A minibinder for a Microscilla STAS/SEC14 domain protein

The target was a STAS/SEC14 domain-containing protein from Microscilla.

Target sequence: MLQELFNSDFCTISFNKSQQNIQIAWQTPPVAIENQDFKDSLSQLVLVIEAYQPVSLIINAEYFNFTIEPELQEWYQQNIITKYLEANIKKIGIIKPQDFVTGLSMEQMFKAVVSSGKISLSFFNDIDAVNDWLNEQEIAA

Starting binder sequence: QSPEEQFEELMEFVDRILTKVASFDDEDRDYWYEFFRELFEQFSKDNPELYEEFRERFEEKLEEAFR

Predicted complex (target, then binder):
Amino acid sequence: MLQELFNSDFCTISFNKSQQNIQIAWQTPPVAIENQDFKDSLSQLVLVIEAYQPVSLIINAEYFNFTIEPELQEWYQQNIITKYLEANIKKIGIIKPQDFVTGLSMEQMFKAVVSSGKISLSFFNDIDAVNDWLNEQEIAA
Amino acid sequence: QSPEEQFEELMEFVDRILTKVASFDDEDRDYWYEFFRELFEQFSKDNPELYEEFRERFEEKLEEAFR
């Protein structure tokens, strides 16, 4: 099922071999997350993506409580989104954060990716909805 | 969380950024102005009529901060 590849105070990163997806799950850390913690965690995600070549990514942001300011959003575009594209990731499913402002900032951060159409990216309320979306079945007519 | 509580959190975020505004050049001020404006559009997108009072308060905050 899921093989945990990385674990820190801020996130876990796991690989699902049968579905060929990587899941990053943000955690509630003992201390407030800072910009460098976010960058370090995503740098680990990039290394895992490069090693495992997933077809899709699940971002479980339910407990992510960190407002992503514009400078960090730009960094994400230049350093992380580019890596998703280079790895040919086709779908990204995001489980919405409980923190409202964090959720708005994430939607804004992903706006360009969504409008480009290069990656299918959507927000969901829970993991079951993401998994249903990743495993969509065509209904025979 | 109620729309009133969500709006309060958004206003608190604006206030946190405004503690740094003295260090902003014109490009930073334009960037943050548009950033917050887009955030409110996302906040109110599903029912703009419901959020009209919040919009007036939010626009006053931004005008005062970035005029």
């Amino acid at each position: 099922m899921l093989q945990e590849l990385f674990n820190s105070d801020f996130c876990t990163i796991s690989f699902n071999k049968s579905q060929q997806n990587i899941q990053i799950a943000w955690q509630t850390p003992p201390v407030a997350i800072e910009n460098q913690d976010f960058k370090d965690s995503l740098s680990q995600l990039v290394l895992v993506i490069e090693a495992y070549q997933p077809v899709s990514l699940i971002i479980n942001a339910e407990y992510f409580n960190f407002t992503i300011e514009p400078e960090l959003q730009e960094w994400y575009q230049q350093n992380i989104i580019t890596k998703y594209l280079e790895a040919n990731i086709k779908k990204i499913g995001i489980i919405k954060p409980q923190d409202f402002v964090t959720g708005l900032s994430m939607e804004q951060m992903f706006k360009a990716v969504v409008s480009s159409g290069k990656i299918s990216l959507s927000f969901f309320n829970d993991i079951d909805a993401v998994n249903d979306w990743l495993n969509e079945q065509e209904i025979a007519a | 969380q109620s729309p009133e509580e969500q709006f309060e959190e958004l206003m608190e975020f604006v206030d946190r950024i405004l503690t740094k505004v003295a260090s902003f050049d014109d490009e930073d001020r334009d960037y943050w102005y548009e950033f917050f404006r887009e955030l409110f559009e996302q906040f109110s997108k599903d029912n703009p009529e419901l959020y009209e009072e919040f919009r007036e308060r939010f626009e006053e905050k931004l005008e005062e901060a970035f005029r």

All structures, and all verdicts on whether binding strengthened, weakened or held, came from computation rather than measurement.

The first variant put tryptophan in place of both Phe13 and Tyr31 of the binder. On the target, Phe13 had rested against Thr67 and Val101, while Tyr31 had lain against Pro70 and hydrogen-bonded to its backbone. Predicted affinity held steady, and the starting design was kept. Trp13 added contacts with the target's Glu69 and Ser105, but Trp31 lost the backbone bond, so gains and losses may have cancelled.

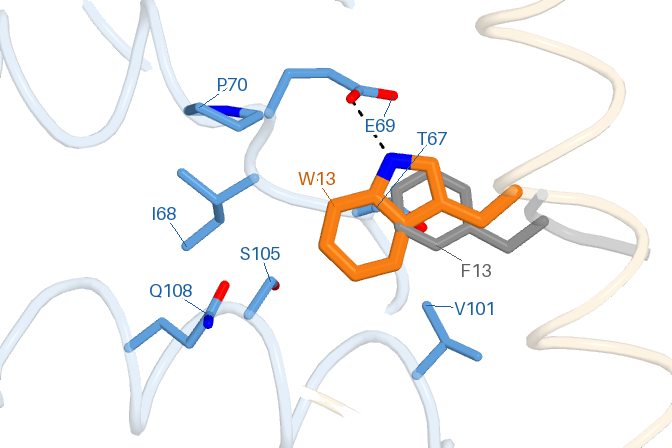
Tryptophan in place of Phe13 near target Thr67, Glu69 and Val101, with the old side chain gray, the new one orange and target residues blue. These views use one predicted model apiece and draw its polar contacts as dashes; only those that persist from model to model count as bonds in the text.

Next came leucine in place of Glu9, which sat near the like-charged target Asp99, and arginine in place of Lys45, which grazed target Glu107. Predicted binding was essentially unchanged, and neither was kept. The like-charge pairing disappeared, but Leu9 only brushed target Val101 and Arg45 found no lasting partner.

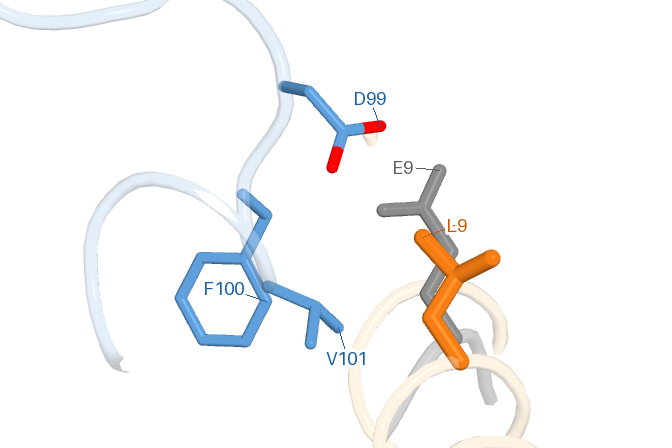
Leucine in place of Glu9, beside target Asp99, Phe100 and Val101.

Another variant had leucine in place of Phe13, histidine in place of Phe35, arginine in place of Glu38 and leucine in place of Gln42. On the target, Phe13 had contacted Thr67 and Val101, Phe35 Pro70 and Gln108, and Gln42 Leu104, while Glu38 skimmed Gln108 and Lys111. The set was predicted to diminish binding and was dropped. No reliable complex emerged, possibly because two nonpolar rings were lost together.

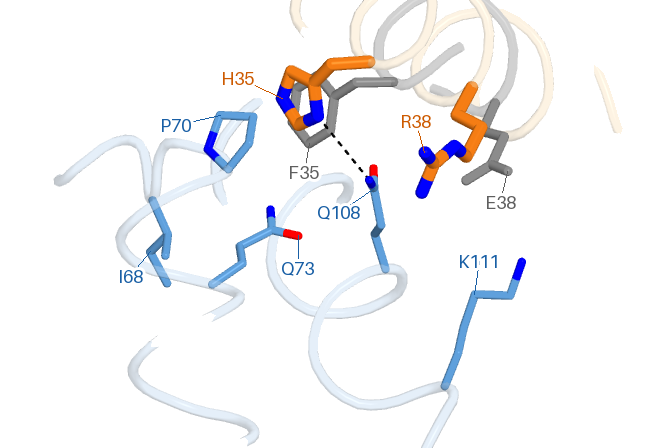
Histidine in place of Phe35 and arginine in place of Glu38, near target Pro70, Gln108 and Lys111.

Aspartate in place of Glu9, the neighbor of target Asp99, was paired with valine in place of Arg16, which lightly touched target Thr67. Predicted affinity fell, and the pair was discarded. The binder could not be placed with confidence; keeping one negative charge while removing a positive one may have suited this acidic surface poorly.

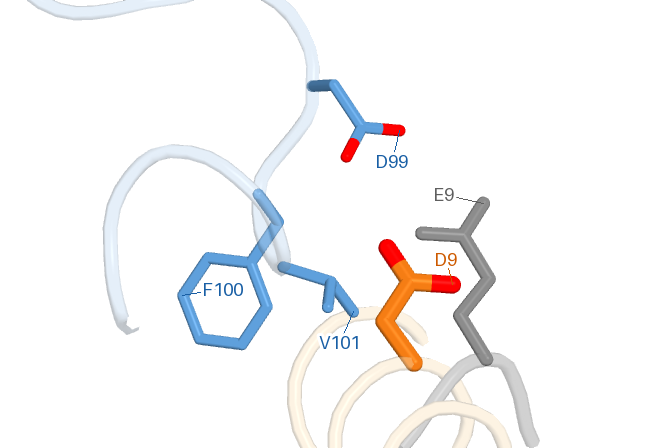
Aspartate in place of Glu9, near target Asp99 and Val101.

Alanine in place of Gln1 came with proline in place of Glu38. The old residues had only fringed the target, at Phe100 and at Gln108 and Lys111 respectively. This variant lowered predicted affinity and was set aside. Its binding geometry was uncertain, plausibly because proline disturbed the binder's second helix.

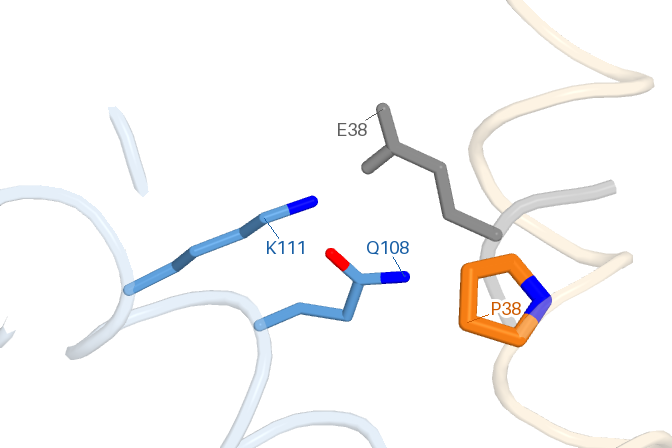
Proline in place of Glu38, near target Gln108 and Lys111.

Isoleucine in place of Asp28, which had no stable partner, accompanied arginine in place of Tyr31, the contact for target Pro70. Predicted affinity rose, making this the best design so far. Arg31 formed a salt bridge with target Glu74, and the binder's Phe35 gained contact with target Glu69. Ile28 stayed unengaged. Charge complementarity was a likely reason, although the substitutions were not tested separately.

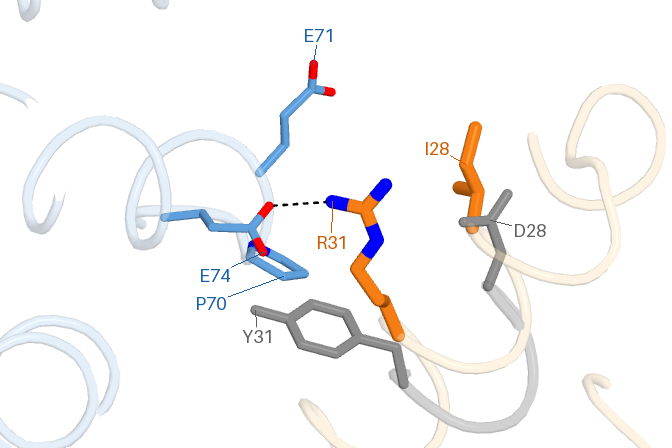
Arginine in place of Tyr31 and isoleucine in place of Asp28, with target Pro70, Glu71 and Glu74.

Tyrosine was then tried in place of Trp32, which lay against target Glu69 and Pro70. This single substitution was predicted to boost binding and was carried forward. Tyr32 retained both contacts and hydrogen-bonded to target Glu69 and Glu71, while the binder's Lys20 formed a salt bridge with Glu69. A ring tipped with a hydroxyl apparently suited this acidic patch.

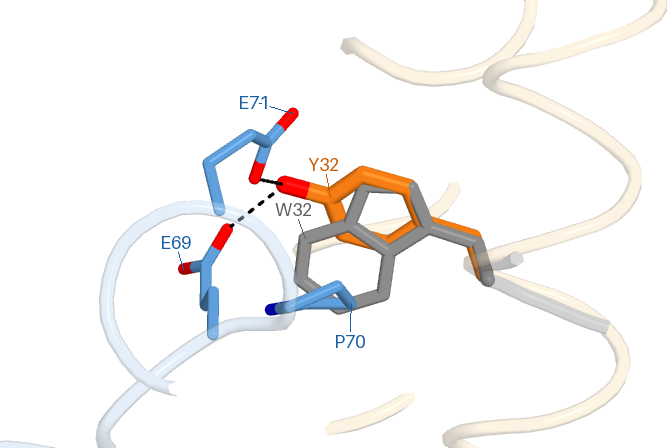
Tyrosine in place of Trp32, with target Glu69, Pro70 and Glu71.

The following variant had leucine in place of Phe43, which leaned on target Phe100 and Leu104. Predicted affinity fell, so phenylalanine stayed. Leu43 touched the same partners, and the binder's Leu39 traded target Ser105 for Gln108; these contacts did not explain the decline.

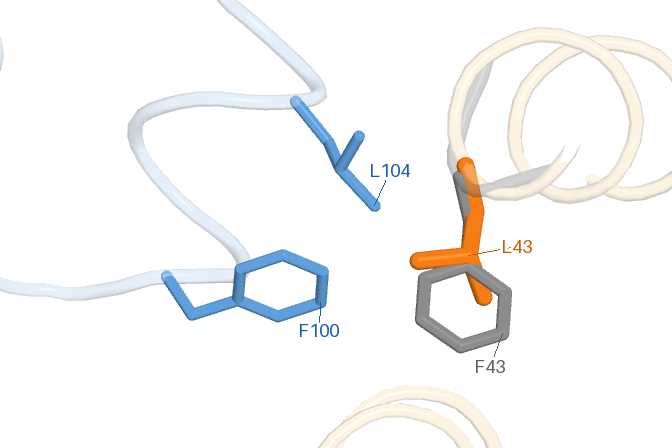
Leucine in place of Phe43, against target Phe100 and Leu104.

Histidine in place of Glu9 was combined with tryptophan in place of both Phe13 and Arg31, and glutamate in place of Phe35. On the target, Glu9 had grazed Phe100 and Val101, Phe13 had met Thr67 and Val101, Arg31 had paired with Glu74, and Phe35 had covered Glu69, Pro70 and Gln108. Predicted affinity fell sharply, and the set was rejected. No trustworthy arrangement was found. Losing the salt bridge and putting an acid near target Glu69 were both plausible causes.

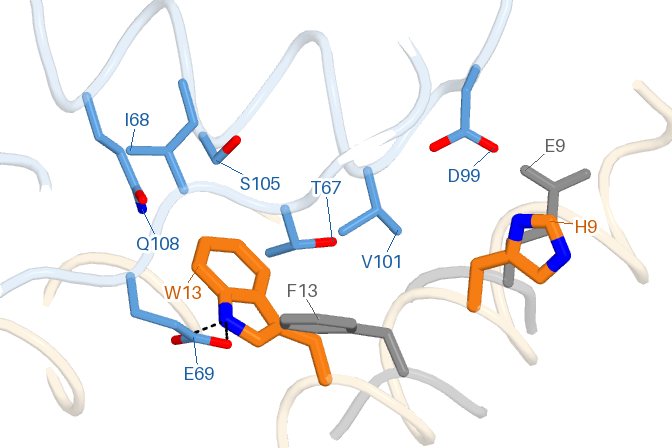
Tryptophan in place of Phe13 and histidine in place of Glu9, near target Thr67, Glu69, Asp99 and Val101.

Phenylalanine in place of Gln6 altered a residue lying against target Phe100. It was predicted to diminish binding greatly and was not kept. The complex could no longer be modelled reliably, perhaps because the rigid ring did not fit where the flexible amide had.

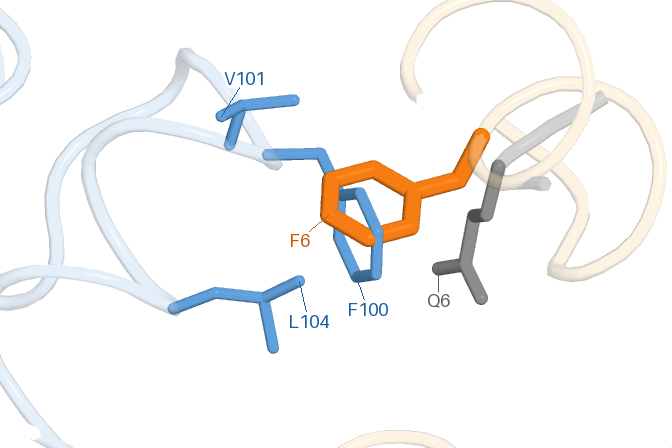
Phenylalanine in place of Gln6, laid onto the earlier design's pose beside target Phe100, Val101 and Leu104.

Glutamine was tried in place of Glu38, which by now touched and hydrogen-bonded to target Gln108. Predicted affinity stayed level, and glutamate remained. Gln38 made the same contacts, suggesting that the charge mattered little there.

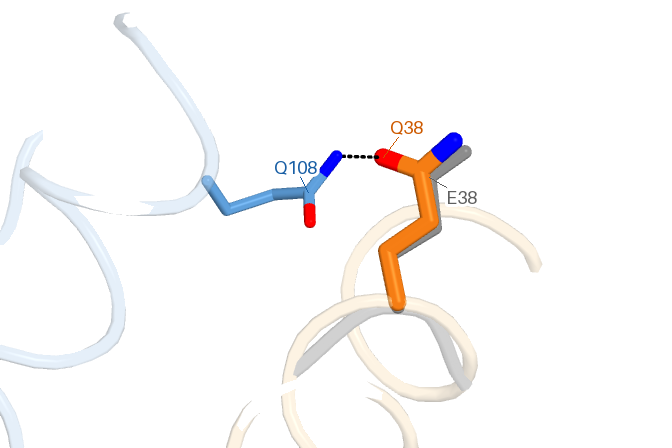
Glutamine in place of Glu38, beside target Gln108.

The next variant carried glutamine in place of Glu9, tyrosine in place of Phe13, serine in place of Asp15 and alanine in place of Phe43. On the target, Glu9 had skimmed Phe100 and Val101, Phe13 had contacted Thr67 and Val101, and Phe43 Phe100 and Leu104; Asp15 had no partner. Predicted affinity rose, and all four entered the best design so far. Gln9 hydrogen-bonded to target Asp99 and rested on Val101, while Tyr13 added a hydrogen bond to target Glu69. Ala43 kept both partners, and Ser15 remained free. Fewer acids and more hydrogen-bond donors probably suited the target, though no one substitution could be credited.

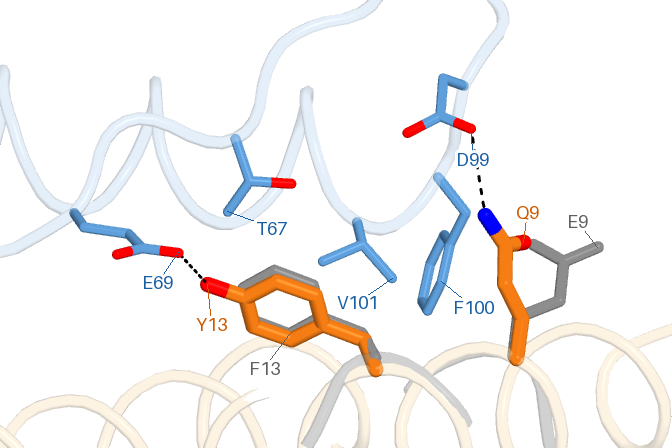
Tyrosine in place of Phe13 and glutamine in place of Glu9, with target Thr67, Glu69, Asp99 and Val101.

Threonine in place of both Gln1 and Glu38 came with proline in place of Ile17 and tyrosine in place of Ile28. Glu38 had hydrogen-bonded to target Gln108, while Gln1, Ile17 and Ile28 had brushed target Phe100, Glu69 and Glu71 respectively. The combination was predicted to diminish binding and was abandoned. Thr38 touched Gln108 without the bond, the other three made no lasting contact, and the binder's Gln9 lost its partners. Proline may have distorted the first helix.

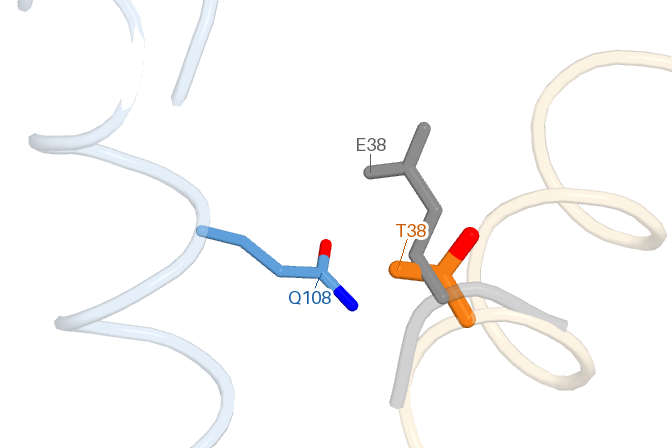
Threonine in place of Glu38, beside target Gln108.

Lysine in place of Tyr32 and glutamine in place of Ala43 changed the residues facing target Glu69, Pro70 and Glu71, and target Phe100 and Leu104, respectively. Predicted affinity fell steeply, and both were discarded. No dependable complex formed. A positive charge may have been no substitute for the ring, or the polar amide may have suited its nonpolar neighbors badly.

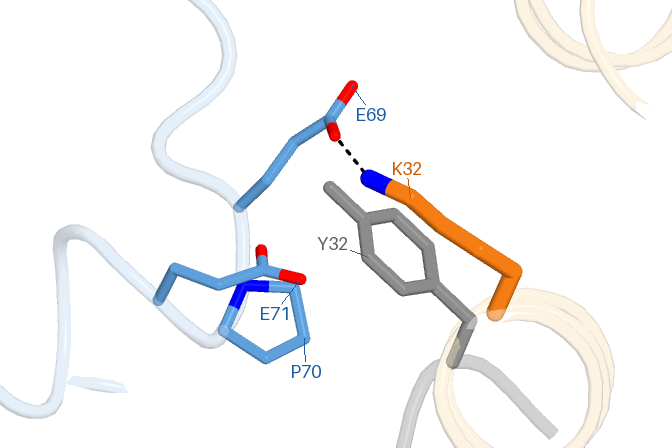
Lysine in place of Tyr32, near target Glu69, Pro70 and Glu71.

Glycine in place of Glu38 was paired with isoleucine in place of Gln42. Both old residues had hydrogen-bonded to target Gln108, and Gln42 also to the backbone of target Leu104. The pair was predicted to boost binding and was adopted. Gly38 hardly reached Gln108, whereas Ile42 nestled against target Leu104, Glu107 and Gln108. Nonpolar packing on this helix seemingly outweighed the lost bonds.

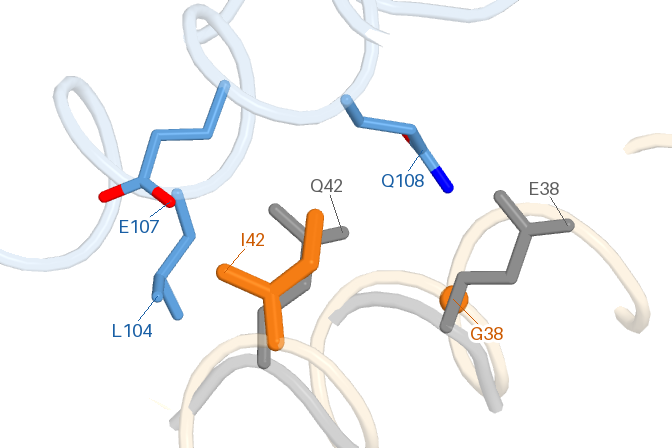
Isoleucine in place of Gln42 and glycine in place of Glu38, with target Leu104, Glu107 and Gln108.

Alanine in place of Glu27 and valine in place of Ala65 changed two residues without stable target contacts. Predicted affinity scarcely moved, and neither was retained. The new side chains also stayed clear of the target, which probably explained the indifference, although the binder's Phe35 lost some packing.

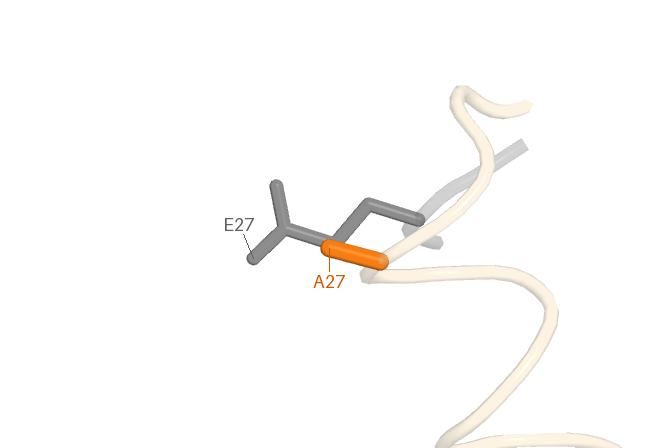
Alanine in place of Glu27, with no target residue near enough to be drawn.

Methionine was introduced in place of both Ile17, which grazed target Glu69, and Phe35, which spanned target Ile68, Glu69, Pro70 and Gln108. Predicted affinity fell, so the variant was dropped. Met17 still only grazed Glu69, Met35 lost the packing on Ile68 and Gln108, and the binder's Tyr13 lost its hydrogen bond. A slender chain probably covered less surface than the ring.

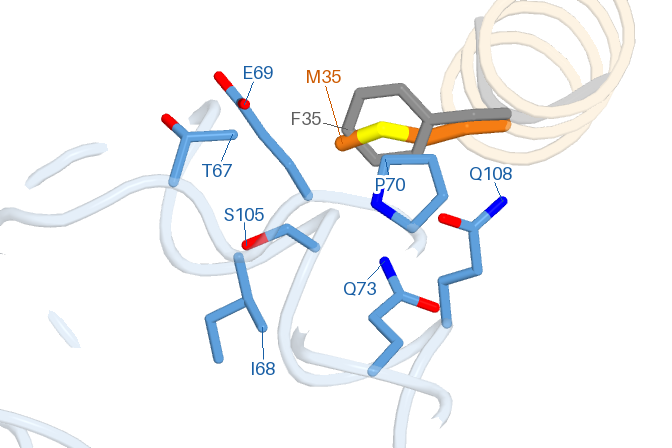
Methionine in place of Phe35, near target Ile68, Glu69, Pro70 and Gln108.

A further variant had asparagine in place of Tyr13, lysine in place of Glu34, phenylalanine in place of Leu39 and histidine in place of Tyr51. On the target, Tyr13 had engaged Thr67, Glu69 and Val101, and Leu39 Leu104 and Ser105; Glu34 and Tyr51 had skimmed Gln108 and Phe100 respectively. The set was predicted to diminish binding severely and was rejected. Asn13 hydrogen-bonded to target Thr67 but no longer reached Glu69. Phe39 touched more of the target, yet the binder's Leu10, Phe35 and Ala43 each lost a contact, so its bulk may have displaced them.

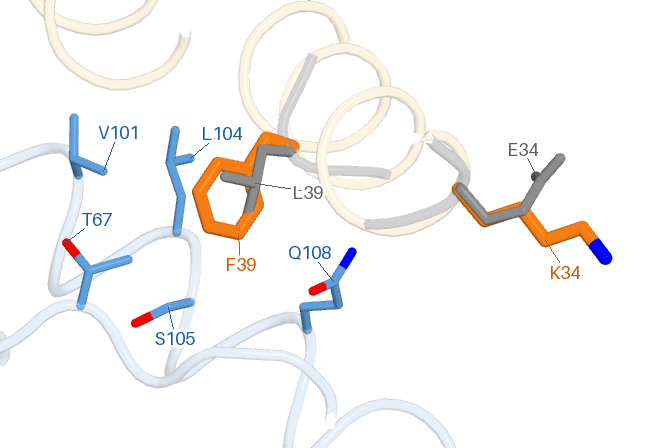
Phenylalanine in place of Leu39 and lysine in place of Glu34, near target Val101, Leu104, Ser105 and Gln108.

The best design overall, with far higher predicted affinity than the start and a confidently modelled interface, carried Gln9, Tyr13, Ser15, Ile28, Arg31, Tyr32, Gly38, Ile42 and Ala43.

Final binder sequence: QSPEEQFEQLMEYVSRILTKVASFDDEIRDRYYEFFRGLFEIASKDNPELYEEFRERFEEKLEEAFR

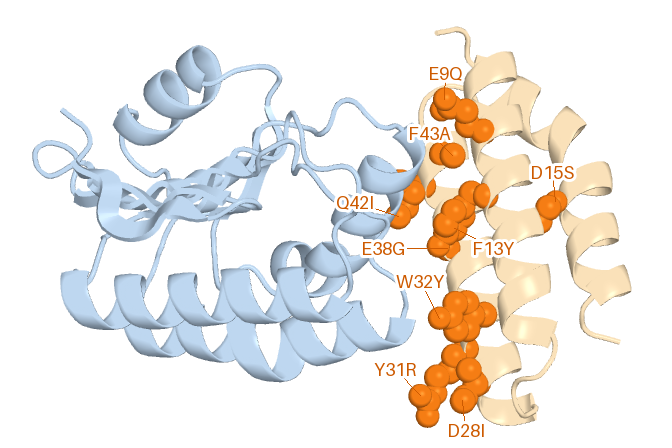
The whole final complex, with the target pale blue, the binder pale orange and side chains differing from the start as orange spheres.

The predictions favored a binder that served two regions of the target. At the acidic stretch from Thr67 to Glu74, they favored binder tyrosines at 13 and 32, combining packing with hydrogen bonds to target Glu69, along with a broad ring in Phe35 and positive charges at Lys20 and Arg31, though the salt bridge from Arg31 did not persist into the final model. Along the target helix from Phe100 to Gln108, they favored nonpolar binder residues of modest size, Leu10, Leu39, Ile42 and Ala43, edged by neutral Gln6 and Gln9. They disfavored phenylalanine at 6 and leucine at 43, each tested alone. Less certainly, since these came with other substitutions, they argued against prolines within the helices, acids facing the target's acids, extra bulk at 39 and loss of the rings at 13, 32 and 35.